# Fitting a minibinder to a DUF2087 domain

How do you get a small protein to hold on to a surface that is both charged and greasy? That is the problem posed by our target, a bacterial DUF2087 domain-containing protein. At this site, arginines and a lysine lie beside leucines and phenylalanines, so a binder has to cover hydrocarbon while accommodating charges that would otherwise be comfortable in water.

Here is the target: MEIPAALRPFLDDERRVIQWPARRKIQLLALAHLAERFDPAREYSEREVNEILQAAHTFDDWALLRRALFDFGFLDRESDGSRYRRRERTRSD

And here is our starting minibinder, 63 residues long: MSPFLQELYNAFLKKGVSEELALEAVEDFKRMMPDFDDDDVDDNDDEVIEVIYEMYIKPRLNQ

Computed backbone of the complex, before any changes:
């Protein structure tokens, strides 16, 4: 797993995100990094997503990260919020 | 088109992406990420562009 140079200051030695970046370019890199912890062939409950994110960052705001992953298009979810999946496609018509 | 979006488009062409697909992908990215133009073009953009390519181009190449 390659870590972009611009993202590296925002990770610890265990590759957890230690701070939410202020720049959108760096936010995108951080979210791409977090998305790699999800298997695109698998569905996840909201609790499972939260547990993965809790293990992947240090500032105790998994809800922010989950929303950002959804808003930036890295995760999809069912309308009732019961299941999440890592997105493989960038557009739907 | 913002300087970053122009850079993104040109980078897609340099990777061998058709003009039609590159434009479509840039427009889709702009729609998903409004106001993604707060920074100048810089040396760190290669990694950002790779992420966008994987999100918006690569899935379409497998069709």
């Amino acid at each position: 797993m390659e870590i972009p140079a611009a993202l590296r200051p925002f990770l610890d030695d265990e590759r957890r995100v230690i701070q939410w970046p202020a720049r959108r370019k760096i936010q995108l890199l951080a979210l791409a990094h977090l998305a790699e912890r999800f298997d695109p062939a698998r569905e996840y409950s909201e609790r499972e997503v939260n547990e993965i994110l809790q293990a992947a960052h240090t500032f105790d705001d998994w809800a922010l990260l989950r929303r950002a992953l959804f808003d930036f298009g890295f995760l999809d979810r069912e309308s009732d919020g019961s299941r999440y999946r890592r997105r493989e496609r960038t557009r739907s018509d | 088109m913002s300087p970053f979006l122009q850079e993104l488009y040109n980078a897609f062409l340099k990777k061998g992406v058709s003009e039609e697909l590159a434009l479509e992908a840039v427009e889709d990215f702009k729609r998903m990420m409004p106001d993604f133009d707060d920074d100048d073009v810089d040396d760190n953009d290669d990694e950002v562009i790779e992420v966008i390519y994987e999100m918006y181009i690569k899935p379409r190449l497998n069709q």

In the starting model, the binder's fourth helix lies across the target's L28, L29, A32 and F74, while its short third helix and the following loop meet the target's R23, R24 and K25.

The structures are computed, and every effect on binding is a judgement drawn from a model's assessment of the interface, with nothing measured. Mutations are always in the binder, and we compare each design with the baseline, the best one so far.

## 1. E20S

We begin in helix 2 with E20S, which is predicted to be tolerated, with no real change in binding. Neither glutamate nor serine makes lasting contact with the target, so we keep the starting design.

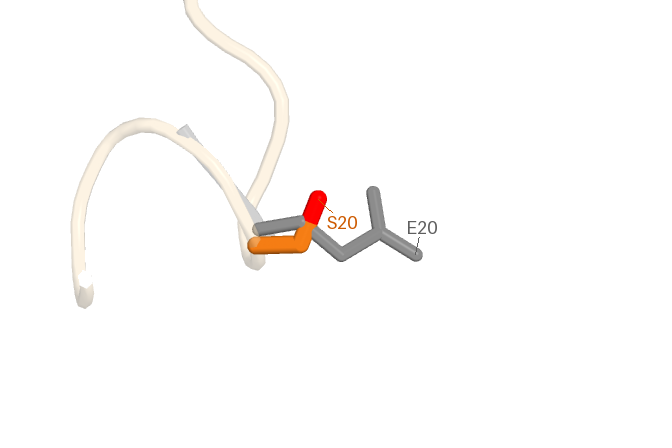
E20S has no target residue near enough to draw; in these close-ups, old side chains are gray, new ones orange and target residues blue. These views use one predicted model apiece and draw its polar contacts as dashes; the discussion ignores those that don't recur across predictions.

## 2. M32I, F36Y and N44Q

Together, M32I, F36Y and N44Q are predicted to impair binding. There are gains: I32 in helix 2 settles against the target's F72, and Q44 in the loop hydrogen-bonds to the target's R23. But in helix 3, Y36 loses the contact that phenylalanine made with the target's L28. A hydroxyl may be unwelcome near that leucine, though we cannot separate the three mutations. We keep none.

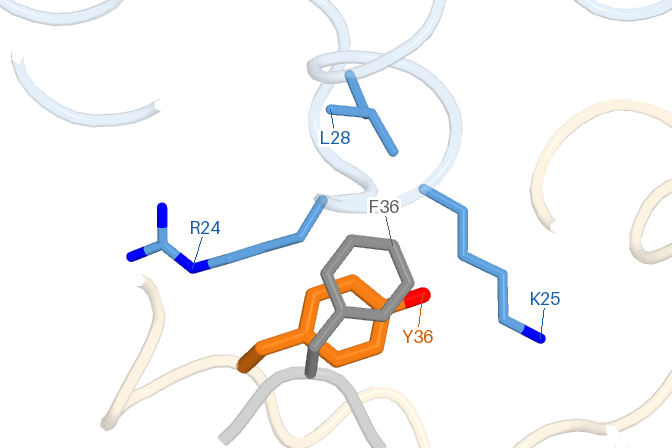
F36Y is shown with the target's R24, K25 and L28.

## 3. M32Q, D39L and E54N

The combination of M32Q, D39L and E54N is predicted to improve binding. Where methionine only grazed the target, Q32 hydrogen-bonds to the backbone of its D71 and rests against its F72. In the loop, L39 lies along the target's K25 as aspartate did, and leucine plausibly suits the lysine's hydrocarbon stem. Position 54, in helix 4, stays out of contact.

Elsewhere, the binder's D35 trades a backbone hydrogen bond for a salt bridge with the target's R24. The credit belongs to the set, and all three mutations enter the baseline.

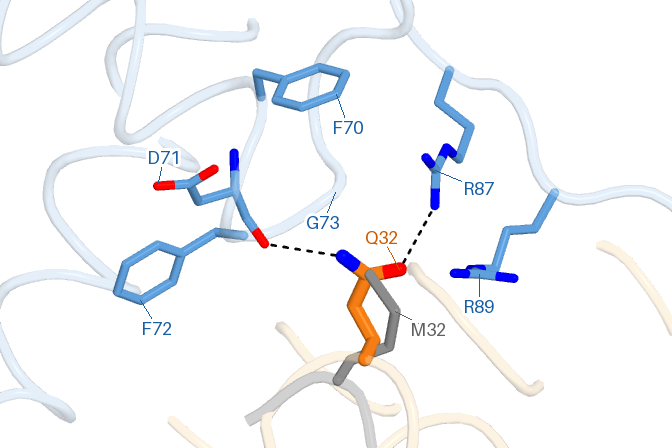
M32Q is shown with target residues including D71, F72 and R87.

## 4. E20S

On this new background, E20S is again predicted to be tolerated, leaving binding about the same. Position 20 still sits clear of the target, and the baseline keeps its glutamate.

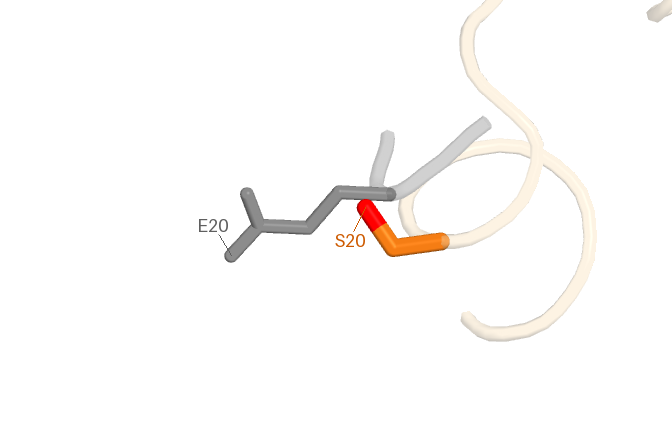
E20S is shown with no target residue close enough to appear.

## 5. F4Y

F4Y, in helix 1, is expected to hurt. Phenylalanine leans against the target's K25, and tyrosine does not. The binder's F36, L39 and D40 lose their contacts with that lysine too, although D43 picks one up. One added hydroxyl seems enough to disturb the group of residues around K25, so F4 stays.

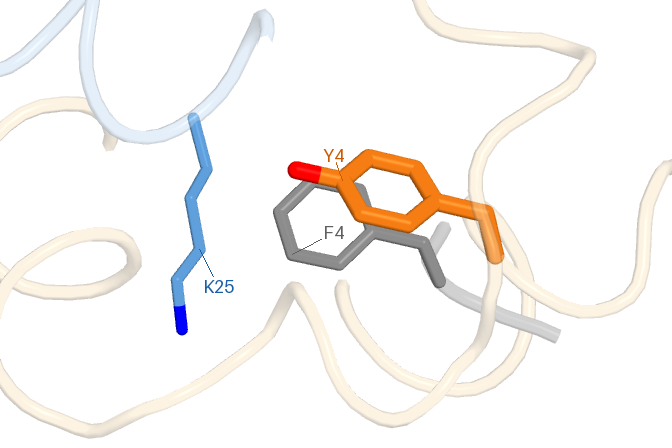
F4Y is shown with the target's K25.

## 6. V51Y

In helix 4, V51Y is predicted to be severely damaging. Valine fits against the target's L28, A32 and F74. Tyrosine keeps A32 but otherwise meets the target's M1 and L29, and the binder also loses its hydrogen bond from Q32 to the target's D71. The ring is probably too large for the place valine occupies. We keep V51.

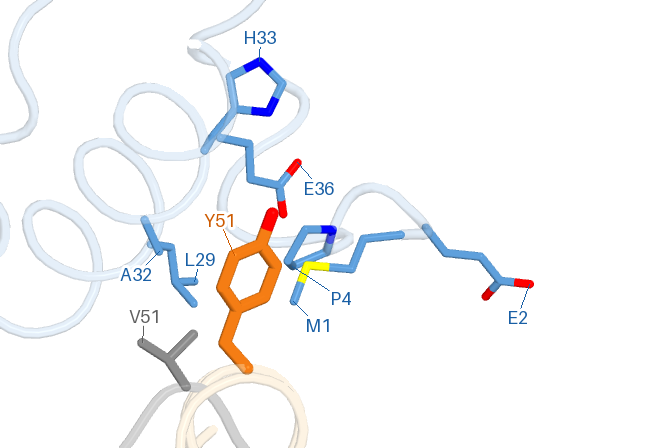
V51Y is shown among target residues including M1, L29 and A32.

## 7. E50R

One position earlier, E50R is predicted to be tolerated, with essentially no effect. Neither side chain engages the target, which probably explains why a full charge reversal matters so little. The baseline stands.

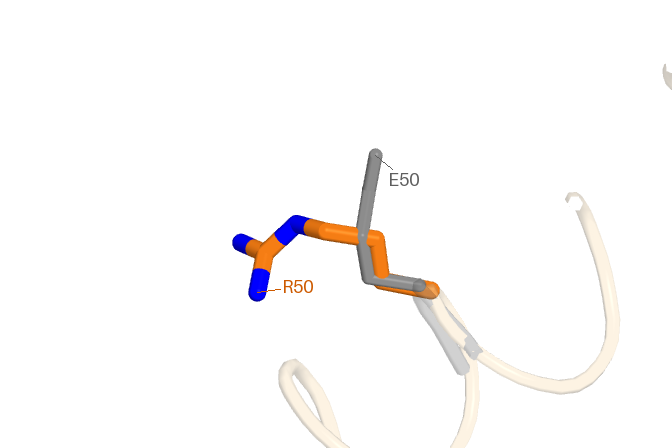
E50R is shown with no target residue within drawing range.

## 8. D42E

Lengthening a loop side chain with D42E is predicted to be advantageous. In the baseline, aspartate forms a salt bridge with the target's K25. Glutamate pairs with both K25 and R23, presumably because the extra methylene lets it reach between them. The binder's E47 also gains a hydrogen bond to the backbone of the target's A6. We carry E42 forward.

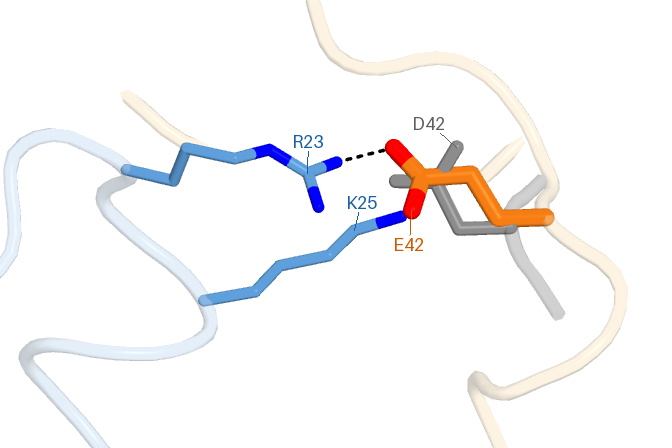
D42E is shown with the target's R23 and K25.

## 9. Q32F, D35A and E42K

Q32F, D35A and E42K together are expected to hurt badly. By now the baseline's Q32 hydrogen-bonds to the target's R87 as well as D71, and phenylalanine can do neither. A35 gives up the salt bridge to the target's R24, and K42 loses those to R23 and K25. The binder also changes position on the target. With so much polar pairing removed at once, we cannot single out a cause, and we discard the set.

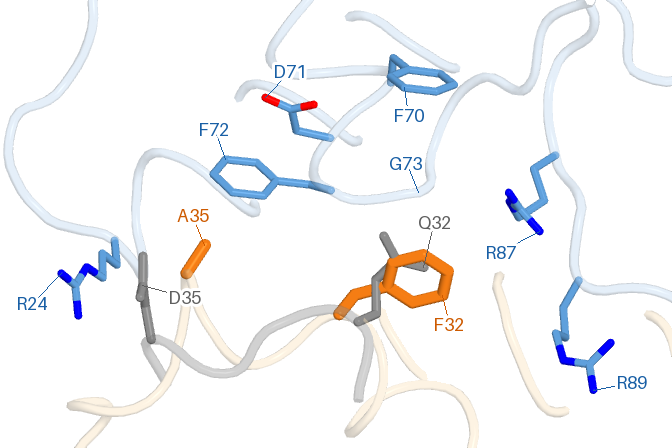
Q32F and D35A are shown with target residues including R24, D71, F72 and R87.

## 10. E47P

Early in helix 4, E47P is predicted to impair binding sharply. Glutamate hydrogen-bonds to the backbone of the target's A5 and A6, whereas proline offers only nonpolar contact with the target's P4 and L29. The lost bonds are a likely cost, and proline may also strain the helix. E47 stays.

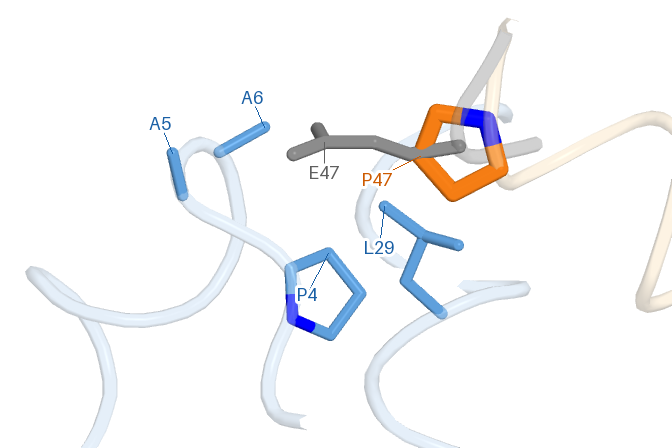
E47P is shown with the target's P4, A5, A6 and L29.

## 11. Q32R, D35E and D40Q

We next combine Q32R, D35E and D40Q, and the result is predicted to be highly damaging. R32 bonds to the backbone of the target's F70 and D71 but brings a positive charge close to its R87. E35 still touches the target's R24, without the salt bridge. Q40 preserves the backbone hydrogen bond to the target's K25. Poorer charge pairing is a reasonable reading, and we drop all three.

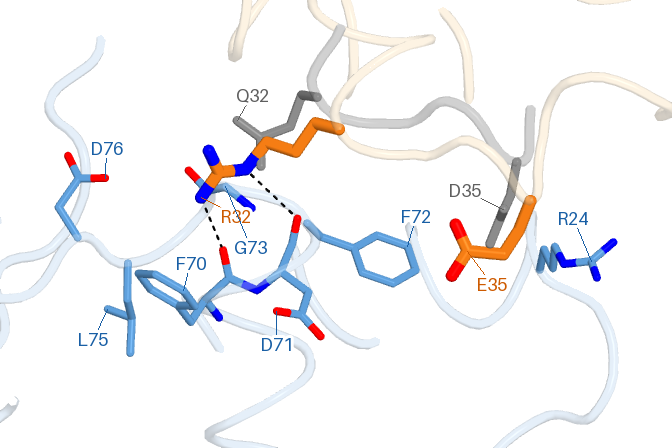
Q32R and D35E are shown with target residues including R24, F70 and D71.

## 12. M33L

M33L, in the loop after helix 2, is expected to help. Both side chains rest on the target's F72, so the contacts do not explain the gain. Perhaps the less flexible leucine gives up less freedom on meeting the ring. L33 joins the baseline.

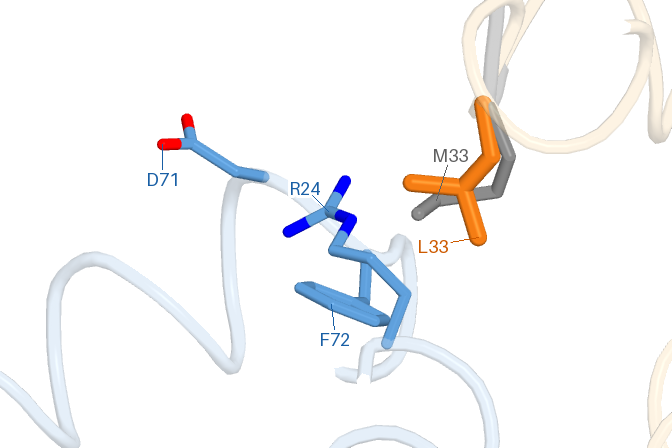
M33L is shown with the target's R24, D71 and F72.

## 13. Q32R

On its own, Q32R is predicted to impair binding. Arginine retains the contacts with the target's D71, F72 and G73, but the hydrogen bond to its R87 gives way to two neighbouring positive charges. The binder's Y56, which in the baseline lies against the target's R89 and hydrogen-bonds to it, loses both interactions. Repulsion in this arginine-rich corner is a plausible cause, and we retain Q32.

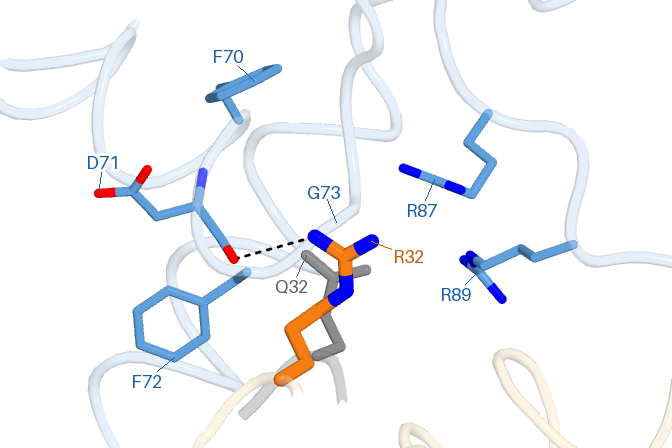
Q32R is shown with target residues including D71, F72, R87 and R89.

## 14. R60D

Late in helix 4, R60D is predicted to be damaging. That may surprise you, because arginine merely lies against the target's R89 and R91, while aspartate forms salt bridges with both. However, the binder's Y56 loses its hold on R89. Exposed salt bridges often yield little in water, and these may not repay that loss. R60 remains.

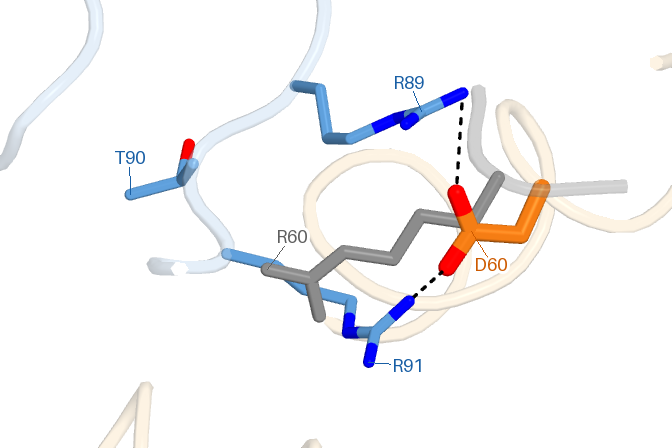
R60D is shown with the target's R89, T90 and R91.

## 15. E24I, E42R and Q63I

Taken together, E24I, E42R and Q63I are expected to hurt a great deal. In helix 2, I24 loses a faint contact with the target's S92, and at the binder's tail, I63 leaves the target's T90. R42 forfeits both salt bridges and puts its charge near the target's R23. That reversal is the natural suspect, but it is not isolated here. The baseline is unchanged.

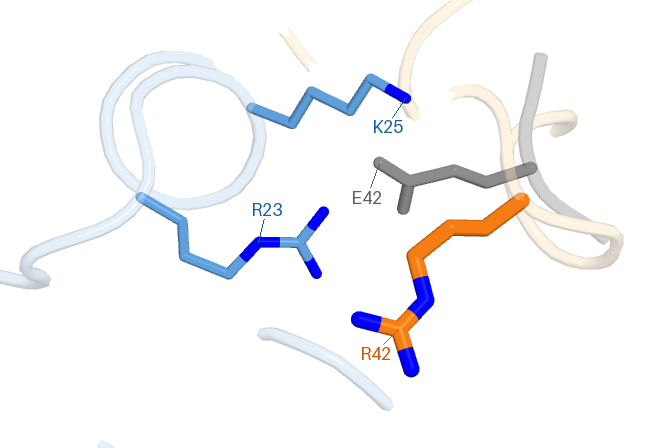
E42R is shown with the target's R23 and K25.

## 16. F4M, E42R and R60Q

A large loss of binding is predicted for F4M, E42R and R60Q, a strongly damaging set. M4 and R42 both fall away from the target's K25, as do the binder's L39 and D40, though D38 moves in. Q60 leaves the target's R89 and R91 and just brushes its S92. Both ends of the interface appear to suffer, and nothing is carried forward.

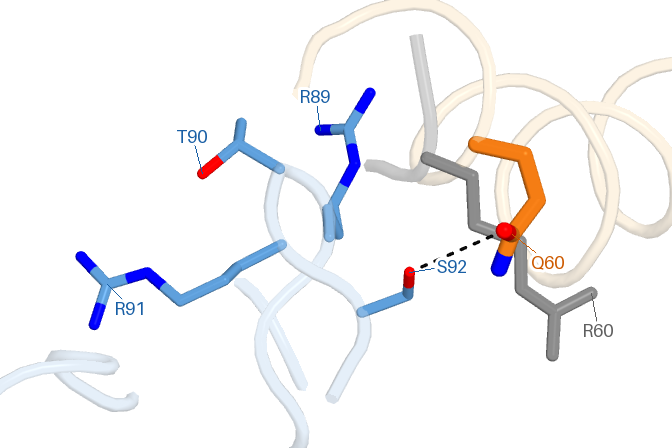
R60Q is shown with the target's R89, T90, R91 and S92.

## 17. Y56V

Y56V, in helix 4, is predicted to impair binding. Tyrosine gives the target's R89 both a broad surface to lie against and a hydrogen bond, and the short valine supplies neither. This supports the idea that losing the same pairing contributed to the results for Q32R and R60D. We keep Y56.

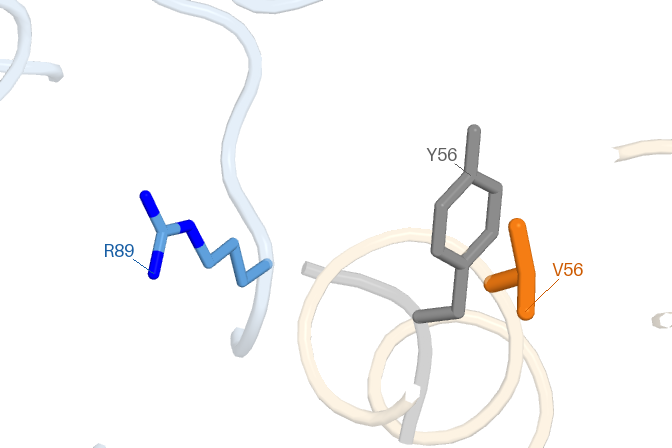
Y56V is shown with the target's R89.

## 18. F36Y, L39F and V51T

With F36Y, L39F and V51T, the design is predicted to be heavily damaged. The binder's F36 touches the target's R24, K25, L28 and F72, and Y36 holds none of them. F39 lies against R24 and K25, while T51 keeps the target's L28 but swaps A32 for L29. Two new hydroxyls in largely nonpolar surroundings may be the trouble, although their effects are entangled. We set the trio aside.

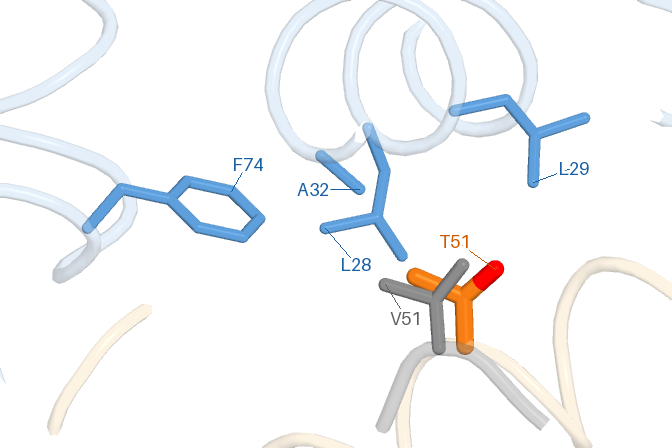
V51T is shown with the target's L28, L29, A32 and F74.

## 19. Q32Y, Y56Q and R60S

Combining Q32Y, Y56Q and R60S is expected to hurt substantially. Y32 still hydrogen-bonds to the target's R87 but abandons D71, F72 and G73. Q56 loses the target's R89, and S60 only skims it. The binder's grip on this whole corner seems to loosen, and the baseline stays.

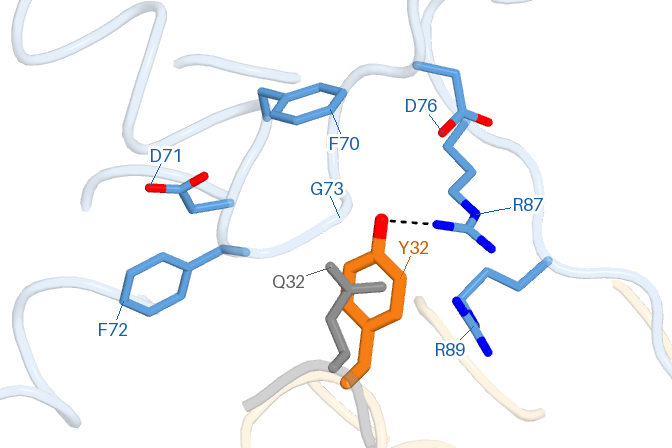
Q32Y is shown with target residues including D71, F72, G73 and R87.

## What this target asks of a binder

The best design is number 12, carrying M32Q, M33L, D39L, D42E and E54N. Its interface is modelled with confidence, and it is predicted to bind far better than the start.

Here is its sequence: MSPFLQELYNAFLKKGVSEELALEAVEDFKRQLPDFDDLDVEDNDDEVIEVIYNMYIKPRLNQ

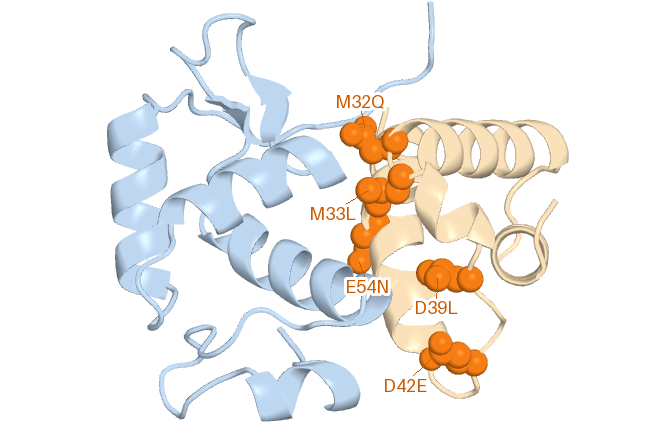
The whole final complex is shown with the target pale blue, the binder pale orange and the side chains that differ from the start as orange spheres.

Around the target's R23, R24 and K25, the predictions favor both charge and hydrocarbon. The binder's E42 reaches R23 and K25, D35 pairs with R24 and D45 with K25, while F4, F36 and L39 lie against the lysine.

On the target's nonpolar patch, they favor modest aliphatic side chains: the binder's V48, V51 and I52 over L28, L29 and A32, with M55 on F74 and L33 on F72. At the edges, they favor well-placed hydrogen bonds, from the binder's E47 to the backbone of the target's A5 and A6, from Q32 to D71 and R87, and from Y56 to R89.

In the binder, the predictions argue against tyrosine at 4 or 51, proline at 47, arginine at 32 and valine at 56. Tyrosine at 36 and a positive charge at 42 also look unfavorable, though we see them only in combinations. Positions 20 and 50 accept the changes tried. Finally, R60D cautions us that even beside two target arginines, an added acid can be predicted to weaken binding, so check what a new salt bridge displaces.